# Refining a minibinder against a DUF6879 protein

The target was a DUF6879 domain-containing protein from Actinomycetota.

Target sequence: MSDATARGVSFRRARVVSEPASAYIRYEHACTYQNVAAGELVRWLPRRKASDLALPGNDFWLFDERLIMWNHFTGEGASAGPEMDEREDVAKFCAAAFDAVWERATPHEEYGI

Starting binder: SFFSQGPISKEERLKRHREAVKFLMENGLITAEDLQAGRPLRVELPSGRVHHVMPNDLDVAQTLVEYERAAQ

All structures and binding effects were predicted rather than measured, and could be mistaken.

## Trial 1

The P7E, I8E, K10I variant was scored against the starting design, and its predicted binding was judged better. In the binder's first loop, E7 replaced a glancing proline contact with a hydrogen bond to target S22 and packing against Y24 and I25. E8 stayed against target Y24 and F73, though its backbone hydrogen bond disappeared. In helix 1, I10 reached target Y24 as well as Y27, plausibly suiting these rings better than lysine. This variant became the template for further replacements.

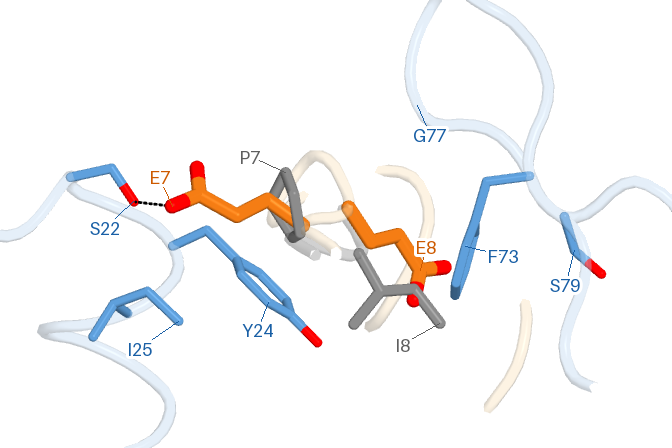
P7E and I8E near target S22, Y24, I25 and F73, with old side chains gray, new ones orange and target residues blue. In every panel, a dashed line is a polar contact in that particular model; a bond that most other predictions lack is treated as absent in the text.

## Trial 2

Modeling suggested that, with F2I, F3L and H52M, the binder roughly retained its affinity. Both replacements in strand 1 preserved backbone pairing with the target. L3 kept much of phenylalanine's hydrophobic seat, trading target V16 and L55 for A14, while M52 gained target F11. The template was unchanged.

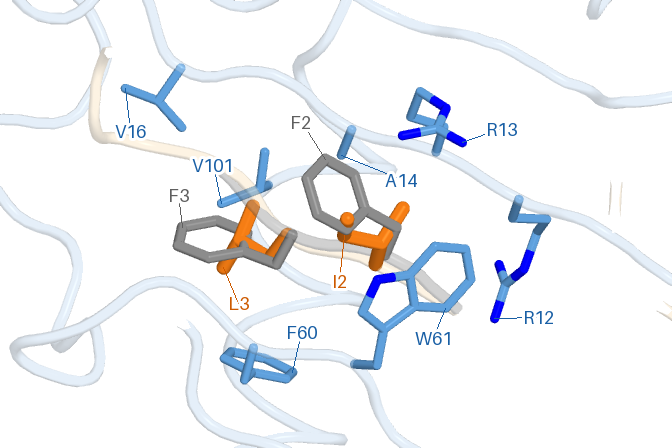
F3L and F2I beside target R13, A14, F60, W61 and V101.

## Trial 3

When E8L and R13Y were introduced, predicted binding declined. L8 added target S79 to its neighbors, but Y13, in helix 1, exchanged a salt bridge with target E28 for contact with Y27. Binder S9 also lost a backbone hydrogen bond to target G77. The extra packing may not have repaid these polar losses, and the template stayed.

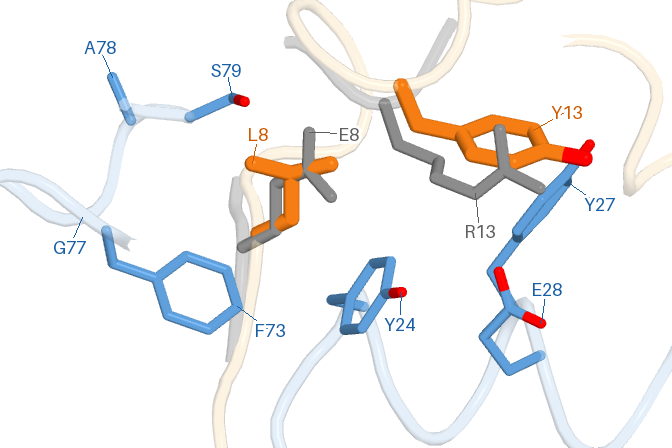
E8L and R13Y among target Y24, Y27, E28, F73 and S79.

## Trial 4

Scoring S1M, F3H and E7W suggested poorer binding. The pose shifted and strand 1 slipped out of register, with M1 taking over the contacts of binder F2. Polar H3 left phenylalanine's hydrophobic site around target F60, a possible cause of the slip, and W7 lost the hydrogen bond to target S22. None was kept.

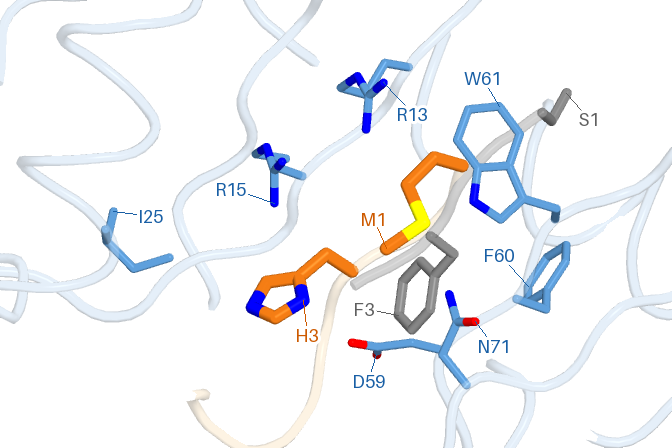
F3H and S1M near target R13, R15 and W61, with the old binder overlaid on the new pose.

## Trial 5

S1T, E12D and V60I together weakened the predicted interaction. T1 still met target L62 and F98, D12 still met target A78, and I60, in helix 3, still lay against target W61, F63 and M69. These unchanged contacts did not explain the decline, and the template stood.

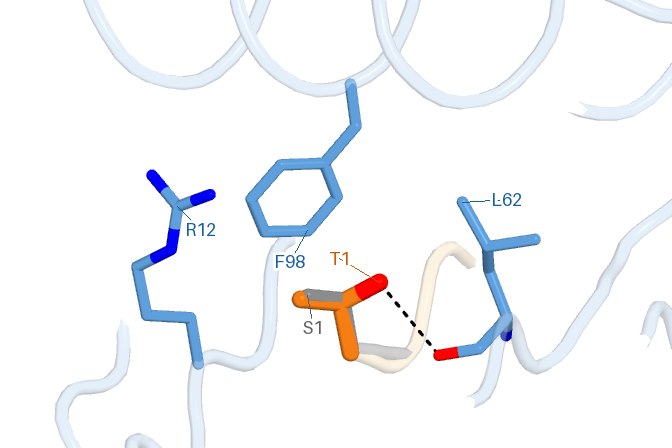
S1T beside target R12, L62 and F98.

## Trial 6

Predicted binding by the F2H, G6S, Y67W variant far surpassed that of the template. H2 kept an aromatic ring against target R13 and W61 while adding a hydrogen bond to R13. Unlike glycine, S6 offered a hydroxyl to target D59, and it also touched F73. In helix 3, the broader W67 ring covered target L67, M84 and E86, giving up tyrosine's hydrogen bond to E86. Any could have contributed, and all entered the template.

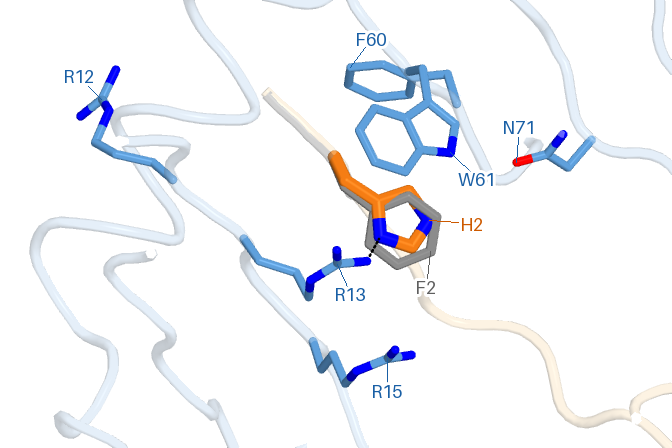
F2H beside target R12, R13 and W61.

## Trial 7

The S4E, R49H, V50K variant was assessed next, and its predicted binding was judged far worse. E4 formed a salt bridge with target R15 and a hydrogen bond to Y24, but brought negative charge near target E28 and D59. Since H49 and K50 made no lasting target contact, repulsion or crowding at position 4 seemed the likeliest explanation. The variant was dropped.

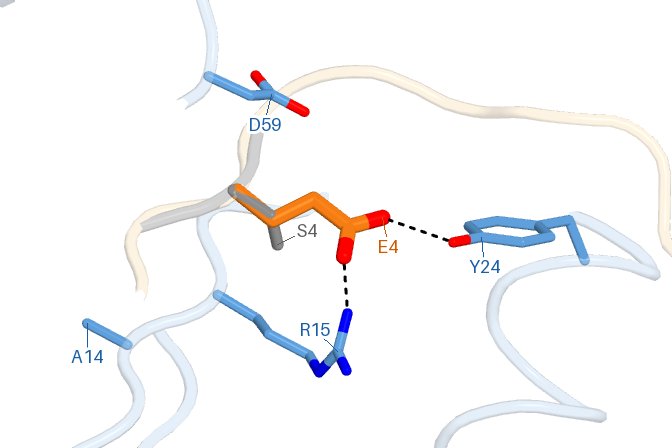
S4E among target A14, R15, Y24 and D59.

## Trial 8

Modeling suggested that, with F3L, E7K and E12V, the binder lost much affinity. L3 no longer reached target V16, L55 or F98, K7 lost target S22 and I25, and V12 left target A78. F3L had been tolerated in trial 2 in a different sequence, so it could not simply take the blame. The template remained.

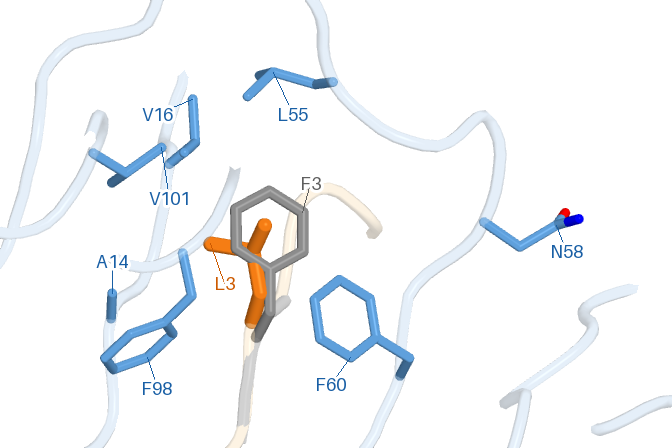
F3L among target A14, V16, L55, F60, F98 and V101.

## Trial 9

When S1Y, I10Y and L14F were introduced, predicted binding fell sharply. Y1 added contacts with target R12 and A95 and a hydrogen bond to E65. Y10 hydrogen-bonded to the target backbone at A23 and Y24, while F14 found no stable partner. These richer contacts left the loss unexplained, and the variant was discarded.

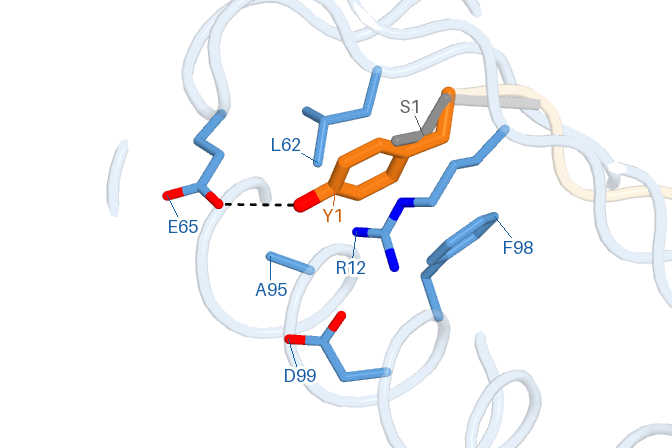
S1Y among target R12, L62, E65, A95 and F98.

## Trial 10

Scoring F3M, S4L and E7Y suggested much poorer binding. In a shifted pose, M3 left the hydrophobic site for target D59, L4 lost backbone pairing with target A14 and V16, and Y7 lost target S22. Binder S1 and H2 also lost backbone bonds, suggesting that strand 1 had come unseated. The template was retained.

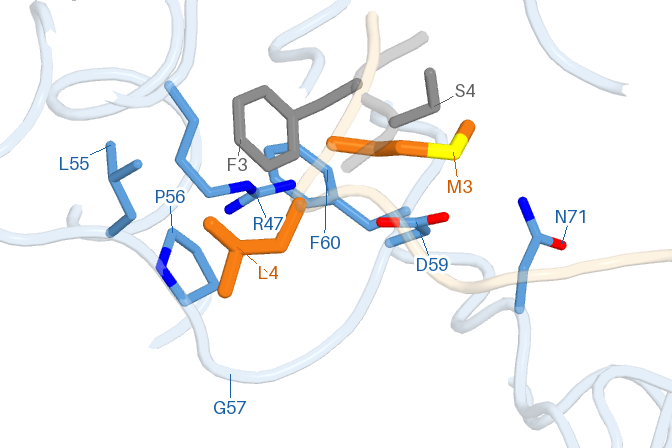
F3M and S4L near target L55, P56, G57 and D59.

## Trial 11

R39H and H51Q together strengthened the predicted interaction. Loop residue H39 only brushed target A38, where arginine had had no regular partner, while Q51, in strand 3, settled against target F63 more closely than histidine had. Binder P40 and H52 both gained target F11, so this region may have seated more snugly, although binder F3 lost target F98. Both replacements joined the template.

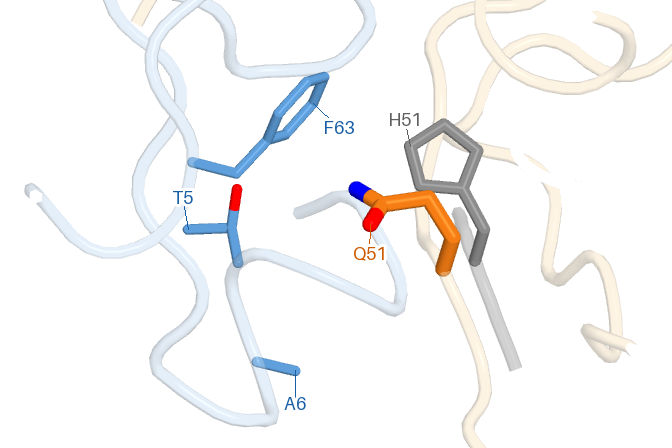
H51Q near target T5, A6 and F63.

## Trial 12

Predicted binding by the S4E, R16L, L64V variant trailed far behind that of the template. E4 again bridged to target R15 while approaching E28 and D59, reinforcing the suspicion of charge repulsion. However, the shorter V64 also lost target M69, and trial 11's new contacts with target F11 and F63 vanished. L16 merely grazed target S79. Nothing was carried forward.

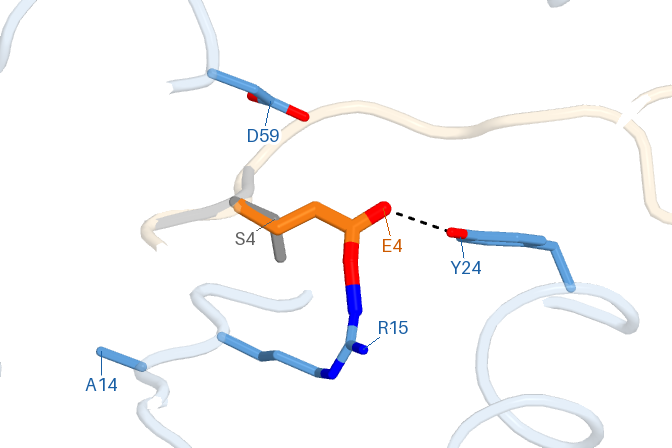
S4E beside target R15, Y24 and D59.

## Trial 13

The E7P, I10A, V60A variant was compared with the template, and its predicted binding was judged much worse. P7 gave up target S22 and I25, A10 lost target Y27, and A60 lost target F63. Trimming side chains probably loosened the fit at both aromatic patches, and the template was kept.

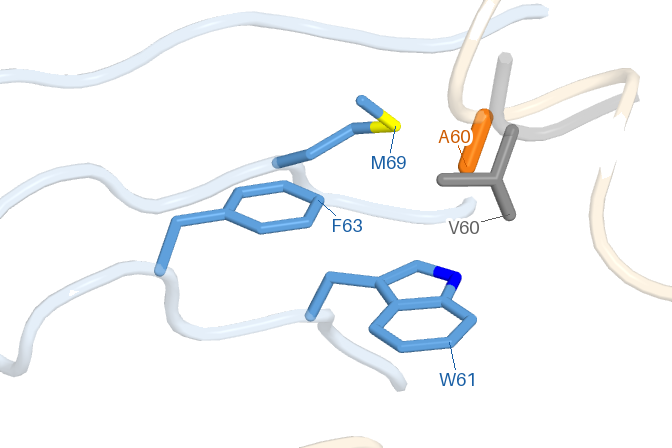
V60A against target W61, F63 and M69.

## Trial 14

Modeling suggested that, with F3P and M54L, the binder lost considerable affinity. Proline lacks both the aromatic ring and the backbone NH used in strand pairing. Consistent with this, P3 left target F60, binder S1 and H2 lost backbone bonds, and the pose moved. Loop residue L54 also traded target F11 for N35. Neither was adopted.

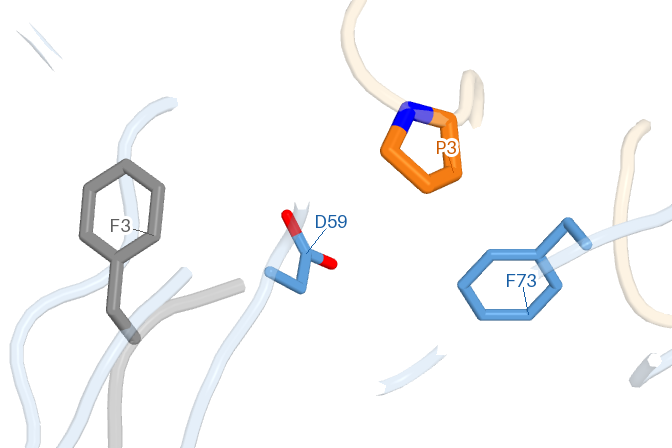
F3P near target D59 and F73, with the old binder overlaid on the new pose.

## Trial 15

When M54T and W67S were introduced, predicted binding declined steeply. T54 hydrogen-bonded to target N35 but abandoned F11, A38 and E40, while S67 retained only target M84. Small polar side chains apparently could not replace the lost nonpolar surface, and the template stayed.

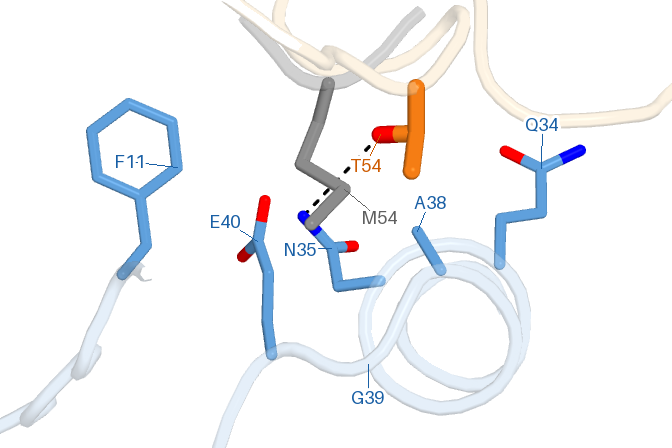
M54T near target F11, N35, A38 and E40.

## Trial 16

Scoring I10K and W67Y, both returns to starting residues, suggested far poorer binding. K10 lost target Y24, whereas Y67 kept tryptophan's neighbors and regained a hydrogen bond to target E86. This supported keeping I10 and W67 together, without separating their contributions.

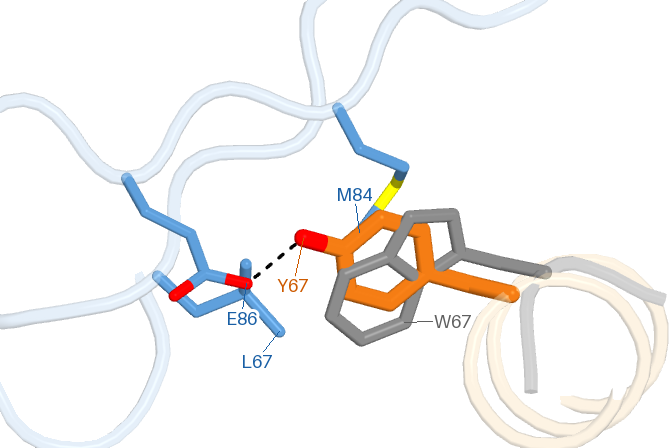
W67Y against target L67, M84 and E86.

## The resulting design

The best design came from trial 11 and carried F2H, G6S, P7E, I8E, K10I, R39H, H51Q and Y67W. It was predicted to bind far better than the start, with a confidently modeled interface.

Final binder: SHFSQSEESIEERLKRHREAVKFLMENGLITAEDLQAGHPLRVELPSGRVQHVMPNDLDVAQTLVEWERAAQ

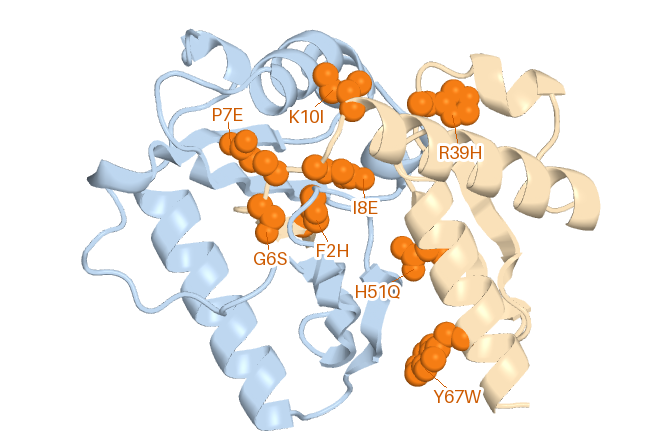
The final complex, with the target pale blue, the binder pale orange and side chains differing from the start as orange spheres.

## What the predictions favored

The predictions favored binder residues 1–4 pairing with the target's strands, with F3 nestled among target V16, L55, F60 and V101. Small S1 and S4 suited this strand, as did hydrogen-bonding H2, S6 and E7, facing target R13, D59 and S22 respectively.

Elsewhere, they favored close packing by the binder: branched I10 against target Y24 and Y27, M54 against target F11, Q51 against target F63, aliphatic V60 and L64 over target F63 and M69, and a broad W67 ring over target L67 and M84.

They argued against glutamate at binder position 4, histidine, methionine or proline at 3, and smaller side chains at 10, 54, 60, 64 or 67. Because replacements always came in groups, each preference remained an inference, and extra contacts alone did not ensure better predicted binding.